The binder, an antibody Fv, covers the N-terminal loop and first strand of its target, together with a neighboring helix and the loop that follows it. The target is a short chain dehydrogenase-like proteobacteria domain-containing protein from Tsuneonella, possibly just one domain of it. Every structure and outcome here is computed, with no binding measured experimentally.

Target sequence: MAQAVLRIGPLPGDALDAAQVFYADWAPKARLLLQSEALSLALVINSGEFQGEGWIHSAVQELARAFSVKRVNALIGGDDAAIAATLAYLERAPGVTGQCFQVDSLSVDERAG

Starting design, numbered sequentially along each chain: VH: EVQLQQSGAELVKPGASVKLSCKASGYTFTDYGMHWVKQRPGRGLEWIGRILPRNGDTKYNEKFKSKATLTVDKPSSTAYMQLSSLTSEDSAVYYCARLVYYGYNAFGYWGQGTTLTVSS VL: QAVVTQESALTTSPGETVTLTCRSSTGDVAKDYLINWVQEKPDHLFTGLIGGFGNRVPGVPARFSGSLIGNKAALTITGAQTEDEAIYFCALTKSQLVVFGGGTKLTVL

Structure prediction before any mutation:
């Protein structure tokens, strides 16, 4: 399935500042990708001081609701291999939408599974 | 590997129609749209339209709505473009193209092109 | 339908940095469009270079980068090489409708 990926640049650690940057700079880009031929969108946030705040879960849910025929999820953190594995999973995971994934590493996920 | 294999060159008379093909391999055909592009010497690229093989949905450049018809055959993973009422302005190389994986929205895969010559 | 405008030709030298631009007659390129950059080399060899919001296609040399400069899209080649002599097209996408620019012929002397 065609999945769009938006790699979000560094976000501030402060939750209010991070939300402001996301809605000003990144949400419009997410909407452009959701208006494309892609069937799903994954947001990747793995740089800057951002630690994964509650507002991002709400933002992802609102995007998923606004584009209800498409799936919208976010990945927070993780090394390149763990991100790639999670993106591959999400691409083929019908029904998985509106979720935020705290991604540390592939080896941690394998031990937990 | 992703491959887009186009049909061979065509020589046709004005007023006729022609159907060009683009056979896809190396990926799940229904996961990606197929785009069609016209190139005339010295005139750059013109986007004709795209078709979504999953459901047959099409989008056309307004300039080509009465000229081109896009279809797919899912079992053979083949996209088609029919060009009708041919004139010398339709003489060009026609490409099929696909966007890359992960939705970079870049035209990363191109067919080799089909040369169409419309001549009396 | 939007008209997408590029420089018709640019000349550079090996090792130099060159920037190609792409502008829409309607809207703001930064806000309204998904952006593609495509290279055409001799023998009708098309290569997708940049997509989305400046994302380099895997396998494309790091000297190619995409960015926004004001209300234009930009393709920058940092340290141009002789094999970069080609025609470069931008394509702007809105609501799944695509418009190509006229292309920029880059000469590397």
């Amino acid at each position: 399935m065609a999945q769009a990926v938006l790699r979000i640049g560094p976000l501030p650690g402060d939750a209010l500042d991070a939300a402001q940057v996301f809605y000003a700079d990144w949400a419009p880009k997410a909407r452009l990708l959701l208006q494309s031929e892609a069937l799903s969108l994954a947001l990747v946030i793995n740089s800057g001081e951002f630690q994964g705040e509650g507002w991002i879960h709400s933002a992802v849910q609102e995007l998923a609701r606004a584009f209800s025929v498409k799936r919208v999820n976010a990945l927070i953190g993780g090394d390149d291999a763990a991100i790639a594995a999670t993106l591959a999973y999400l691409e083929r995971a019908p029904g998985v939408t509106g979720q935020c994934f705290q991604v540390d590493s592939l080896s941690v996920d394998e031990r937990a599974g | 590997e992703v491959q887009l294999q186009q049909s061979g060159a065509e020589l046709v008379k004005p007023g006729a129609s022609v159907k060009l093909s683009c056979k896809a391999s190396g990926y799940t055909f229904t996961d990606y749209g197929m785009h069609w592009v016209k190139q005339r010497p010295g005139r750059g690229l013109e986007w004709i339209g795209r078709i979504l093989p999953r459901n047959g949905d099409t989008k056309y450049n307004e300039k080509f709505k009465s000229k081109a018809t896009l279809t797919v055959d899912k079992p053979s993973s083949t996209a088609y473009m029919q060009l009708s009422s041919l004139t010398s302005e339709d003489s060009a190389v026609y490409y099929c193209a696909r966007l890359v994986y992960y939705g970079y929205n870049a035209f990363g895969y191109w067919g080799q092109g089909t040369t169409l010559t419309v001549s009396s | 339908q939007a008209v997408v405008t590029q420089e018709s030709a640019l000349t550079t030298s090996p090792g130099e940095t060159v920037t190609l631009t792409c502008r829409s007659s309607t809207g703001d390129v930064a806000k309204d469009y998904l952006i593609n950059w495509v290279q055409e080399k001799p023998d009708h060899l098309f290569t997708g270079l940049i997509g989305g919001f400046g994302n380099r296609v895997p396998g494309v040399p790091a000297r190619f980068s995409g960015s926004l400069i004001g209300n234009k899209a930009a393709l920058t080649i940092t340290g141009a090489q002789t094999e970069d002599e080609a025609i470069y097209f931008c394509a702007l996408t809105k609501s799944q409708l695509v418009v190509f620019g006229g292309g920029t012929k880059l000469t590397v002397l």

The first candidate is VH R50→M/VH L52→Y/VL F53→I. In CDR-H2, R50 forms a salt bridge with target E37 and L52 packs against it, while F53 in CDR-L2 lies on target L6, K29, L32 and L33. Predicted binding is greatly reduced, and no reliable pose emerges. Losing both a charge partner and a broad aromatic contact may be responsible.

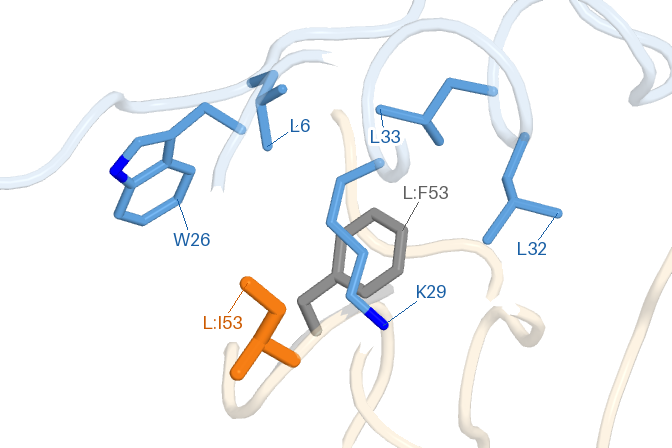
VL F53→I near target L6, K29, L32 and L33, with the old side chain gray, the new one orange and target residues blue. Only one of the repeated predictions is pictured each time, with dashes for its possible hydrogen bonds; some don't hold up in repeat predictions, and the text doesn't count them.

Again from the starting design comes VH L99→I/VL Y33→L/VL Q96→E. L99 rests against target E37, Y33 grazes target L32, and Q96 in CDR-L3 contacts target S36 and E37, hydrogen bonding to the S36 backbone. This candidate comes out behind in the prediction. I99 hardly reaches E37, and E96 loses the hydrogen bond, plausibly because a carboxylate cannot donate one as an amide can.

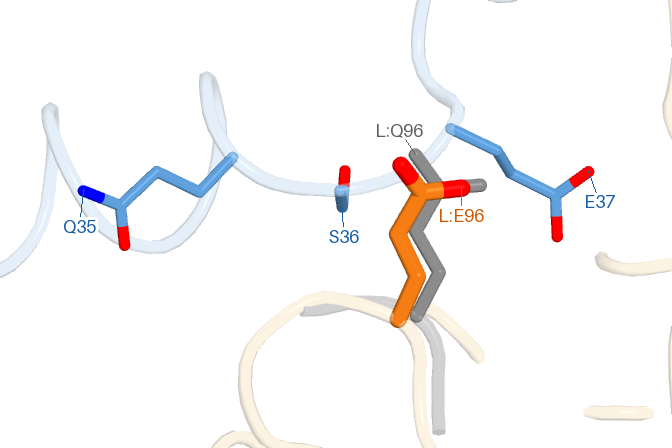
VL Q96→E beside target Q35, S36 and E37.

In VH T28→L/G33→D/Y101→D, T28 has no lasting contact, G33 brushes target E37, and Y101 in CDR-H3 brushes target E91. The modelled interaction gets much weaker. No dependable pose results, but acids introduced near target glutamates could be repelled.

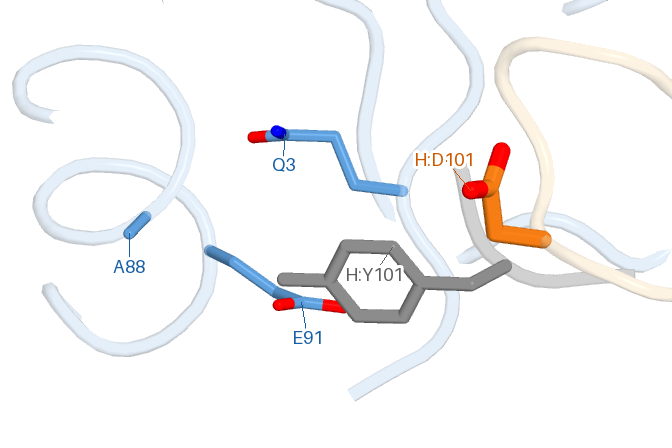
VH Y101→D, laid onto the earlier pose, near target Q3, A88 and E91.

VH Y101→H/VH G103→W/VL L34→K alters two lightly engaged CDR-H3 residues, Y101 near target E91 and G103 near target A4 and L33, along with a CDR-L1 leucine packed against target L32 and L33. The combination is expected to reduce affinity sharply. The binder cannot be placed with confidence; a lysine facing leucines and a bulky ring replacing glycine are both possible causes.

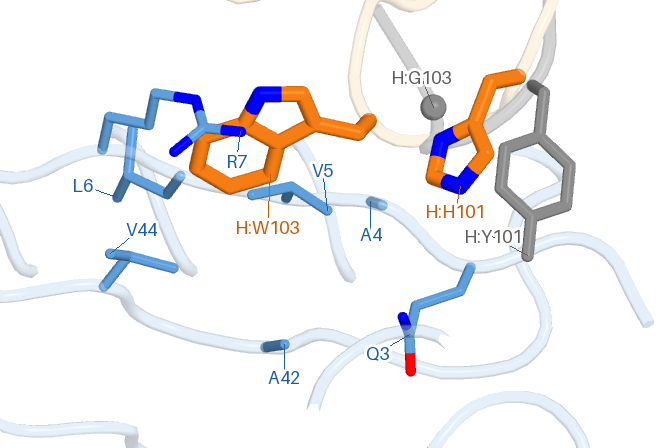
VH G103→W/Y101→H, laid onto the earlier pose, near target Q3 through R7.

In VH V100→I/VL T93→D/VL S95→Y, only S95 starts with even a slight contact, to target Q35. Predicted binding is improved, making this the best design so far. Y95 packs against Q35, while I100 and D93 make no persistent contact. The unmutated VH Y101 now packs against target E37 and A38 and hydrogen bonds to E37. The longer reach of Y95 and a repositioned CDR-H3 may both contribute.

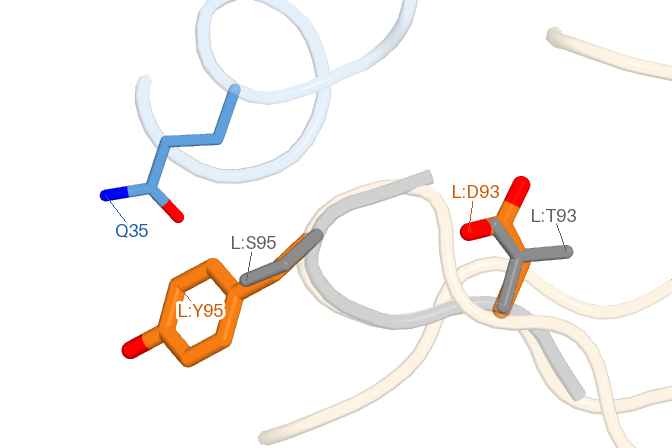
VL S95→Y/T93→D with target Q35.

Added to these mutations is VH R54→Y/VH Y104→D/VL F53→M. R54 skims target M1 and L39, Y104 has no stable partner, and F53 covers target L6, K29, L32 and L33. The modelled interaction gets stronger, and this becomes the best design so far. Y54 packs against M1, D104 forms a salt bridge with K29, and M53 meets target W26. VH Y101 and G103 gain backbone-to-backbone hydrogen bonds with target V5, and VH N105 bonds to target S36. Charge pairing and CDR-H3 settling along the strand likely help, although no single mutation can be credited.

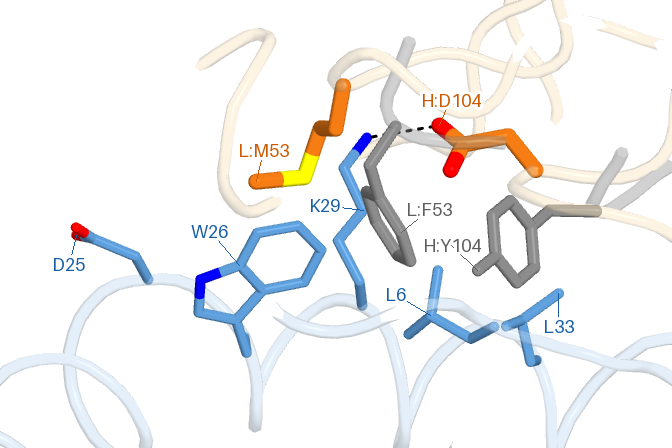
VL F53→M/VH Y104→D, with the old binder laid onto the new pose, near target D25, W26 and K29.

On this new background, VH D31→F/L99→V/Y102→F replaces a CDR-H1 aspartate hydrogen bonded to the backbone of target M1 and A2, a leucine against target E37, and a tyrosine on target V5 and R7. Predicted binding is strongly reduced, with no trustworthy pose. Phenylalanine offers no side-chain hydrogen bonding and valine has less reach than leucine, either of which could matter.

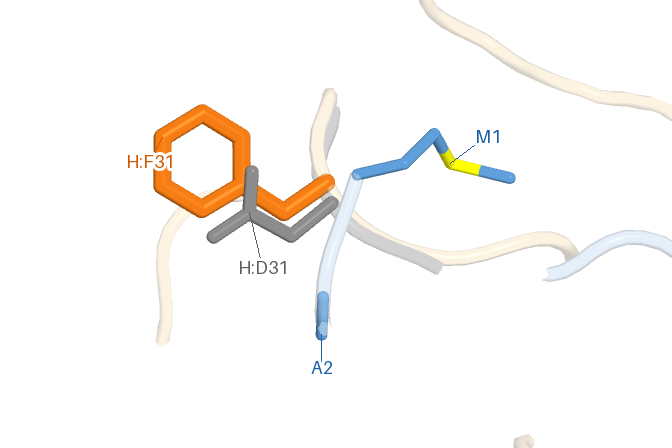
VH D31→F, laid onto the earlier pose, beside target M1 and A2.

Next is VH L52→M/VH D104→T/VL A30→V. L52 contacts target E37, D104 pairs with target K29, and A30 just reaches K29. The candidate falls far behind in the prediction. M52 still packs against E37, but T104 and V30 have no steady partner, and the CDR-H3 backbone bonds to target V5 disappear. A new salt bridge from VH D31 to target R92 apparently cannot offset losing both the K29 pairing and the strand bonds.

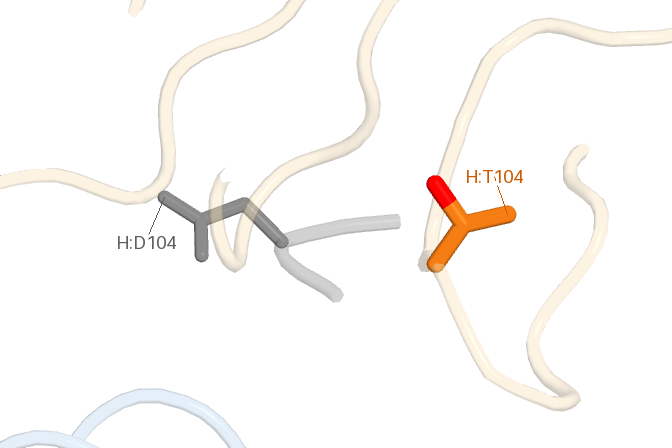
VH D104→T, with the old binder laid onto the new pose and no target residue close enough to draw.

VH T30→V/VH Y101→W/VL I35→V changes two peripheral residues, T30 near target M1 and I35 near target K29, and a central one: Y101 packs against target A2, Q3, A4, E37 and A38, and hydrogen bonds to E37 and the V5 backbone. Predicted binding is reduced. W101 keeps the packing without the hydrogen bonds, neither valine holds a contact, and the VH D104 salt bridge is lost. Aromatic bulk alone seems not to replace tyrosine here.

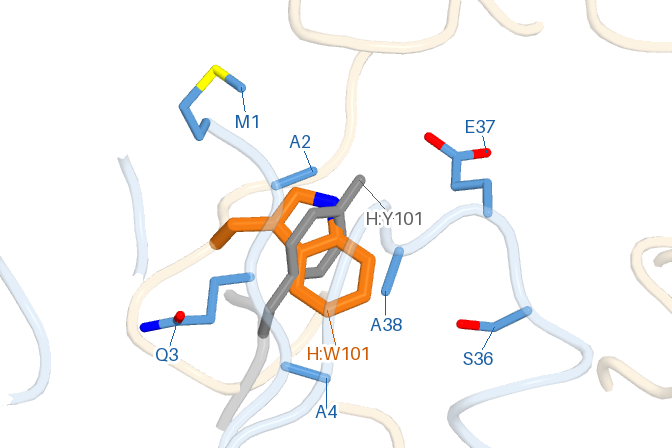
VH Y101→W among target A2, Q3, A4, E37 and A38.

VH Y54→R/VH Y102→P/VL M53→F restores two starting residues and puts proline into CDR-H3. Beforehand, Y54 touches target M1, Y102 target V5 and R7, and M53 target W26. The modelled interaction is much weaker. The pose shifts, with R54 on target L39, F53 back on its original patch, and P102 on target M1, A2 and A38. Proline may pull the loop off the strand, though the reversions could also contribute.

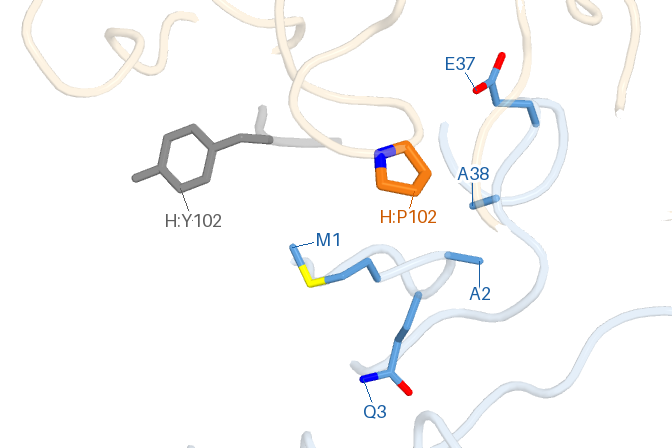
VH Y102→P, with the old binder laid onto the new pose, near target M1, A2 and A38.

All the residues mutated in VH G33→S/L52→I/Y101→L engage target E37: G33 through a backbone hydrogen bond, L52 through packing, and Y101 through both packing and a hydrogen bond. A large loss of affinity is predicted, and the pose is left uncertain. Serine and branched isoleucine may crowd the glutamate, while leucine lacks the ring and hydroxyl of tyrosine.

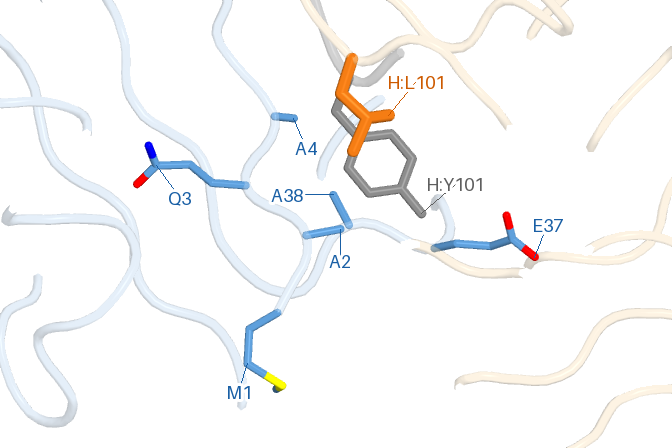
VH Y101→L near target A2, Q3, A4, E37 and A38.

In VH Y102→K/VH G103→Y/VL Y95→P, Y102 lies on target V5 and R7, G103 bonds to the V5 backbone, and Y95 rests on target Q35. Predicted binding is essentially unchanged, and the mutations are not retained. K102 packs against V5 and hydrogen bonds to R7 through its backbone, Y103 only grazes R7, and P95 contacts target L32, Q35 and S36. These and other added contacts may balance the loss of the G103 bond and the VH D104 salt bridge.

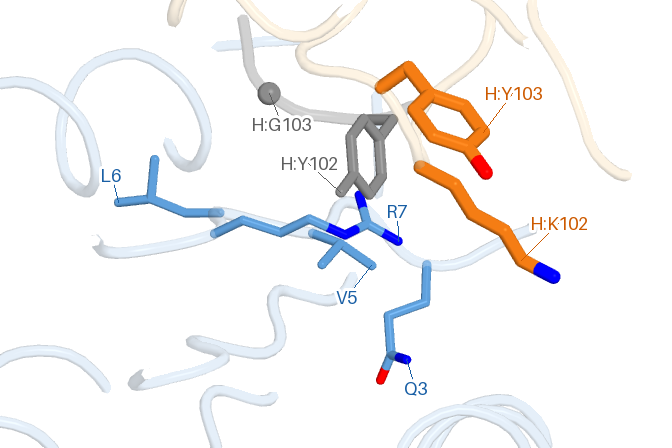
VH Y102→K/G103→Y beside target V5, L6 and R7.

VH G103→V/VL N55→K/VL Q96→I replaces residues that hydrogen bond to the target backbone: G103 at V5, N55 at R7, and Q96 at Q35 and S36. The change is expected to reduce affinity. V103 disengages, K55 brings a positive charge close to R7, and I96 merely packs against S36. The VH D104 salt bridge also goes. Lost hydrogen bonds and charge repulsion probably outweigh the new contacts along the helix.

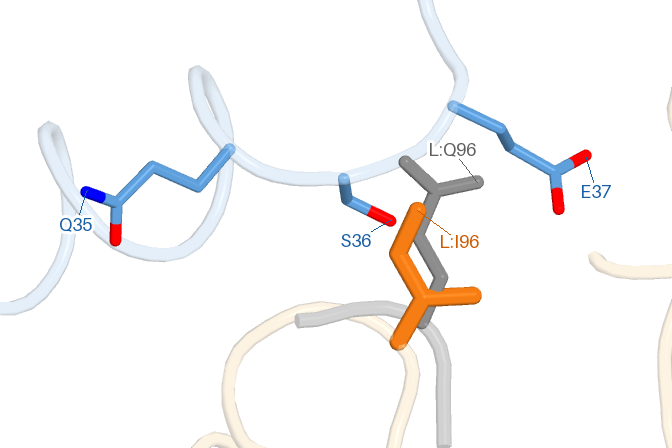
VL Q96→I beside target Q35, S36 and E37.

VH Y101→D/VL D32→Y/VL K94→H involves the tyrosine bridging the target's N-terminus and E37, an aspartate grazing target L32, and a lysine without lasting contact. It comes out far behind in the prediction. D101 detaches, the pose moves and VH G103 loses its bond to target V5, while the VL mutations add no contact of their own. A short acid probably cannot replace a ring next to E37.

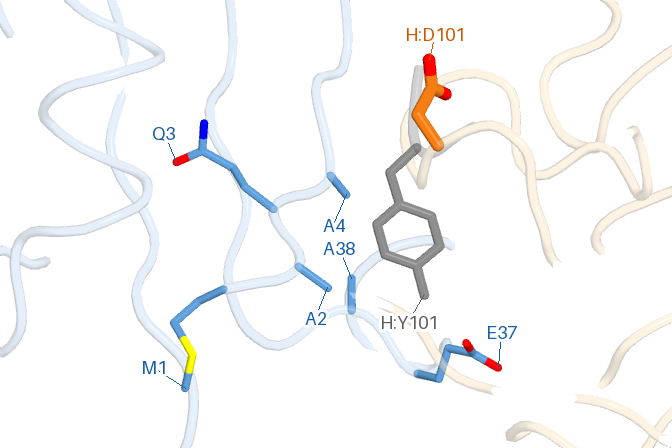
VH Y101→D near target A2, Q3, A4, E37 and A38.

In VH Y102→P/VH D104→K/VL Y95→W, the outgoing residues contact target V5 and R7, K29, and Q35, respectively. Predicted binding drops steeply. In a shifted pose, P102 lies on target Q3 and A4, K104 has no stable partner, and W95 touches target Q35 and F67. Reversing the charge opposite K29 and constraining the loop with proline are both plausible causes.

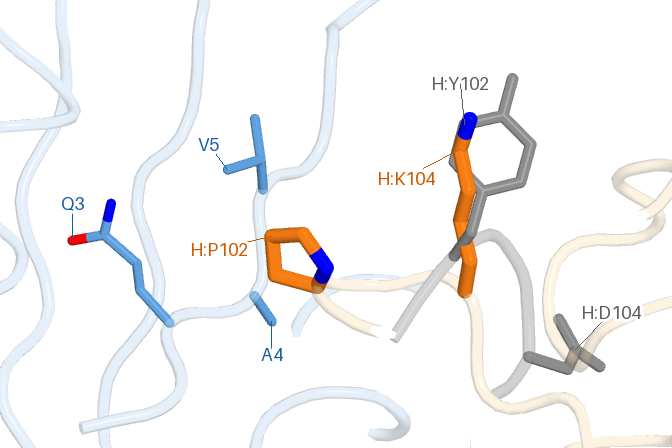
VH Y102→P/D104→K, with the old binder laid onto the new pose, near target Q3, A4 and V5.

The best design overall carries VH R54→Y/V100→I/Y104→D and VL F53→M/T93→D/S95→Y. Its predicted binding is greatly improved over the start, and its interface is modelled with confidence.

Final design: VH: EVQLQQSGAELVKPGASVKLSCKASGYTFTDYGMHWVKQRPGRGLEWIGRILPYNGDTKYNEKFKSKATLTVDKPSSTAYMQLSSLTSEDSAVYYCARLIYYGDNAFGYWGQGTTLTVSS VL: QAVVTQESALTTSPGETVTLTCRSSTGDVAKDYLINWVQEKPDHLFTGLIGGMGNRVPGVPARFSGSLIGNKAALTITGAQTEDEAIYFCALDKYQLVVFGGGTKLTVL

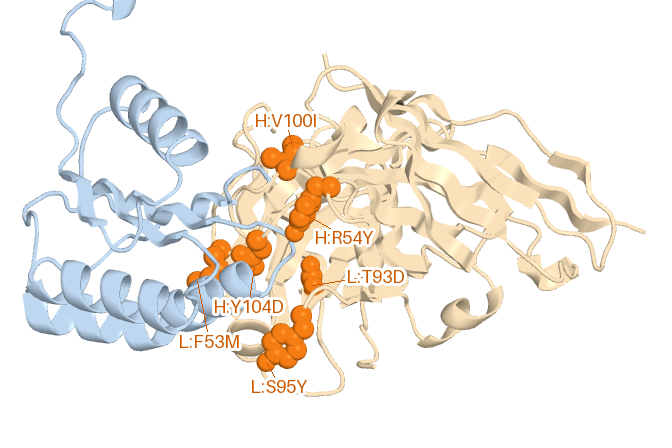
The final complex, with the target pale blue, the binder pale orange and side chains that differ from the start as orange spheres.

The predictions favor a binder that surrounds target E37 and lays CDR-H3 along the strand at target V5. Tyrosine at VH 101 serves both sites, with VH G33 and H35 adding hydrogen bonds to E37 and VH L52 and L99 adding nonpolar packing. VH D31 and Y54 hold the target's N-terminus. The helix suits nonpolar side chains at VL 34 and 53 and an acid at VH 104 opposite target K29, although that salt bridge can apparently be traded for other contacts. Amides at VL 55 and 96 suit the exposed target backbone, and a ring at VL 95 covers target Q35.

Since mutations always came in groups, the cautions are inferences. The predictions disfavor replacing VH Y101, placing proline at VH 102, adding acids near target E37, and putting positive charge opposite target R7 or K29.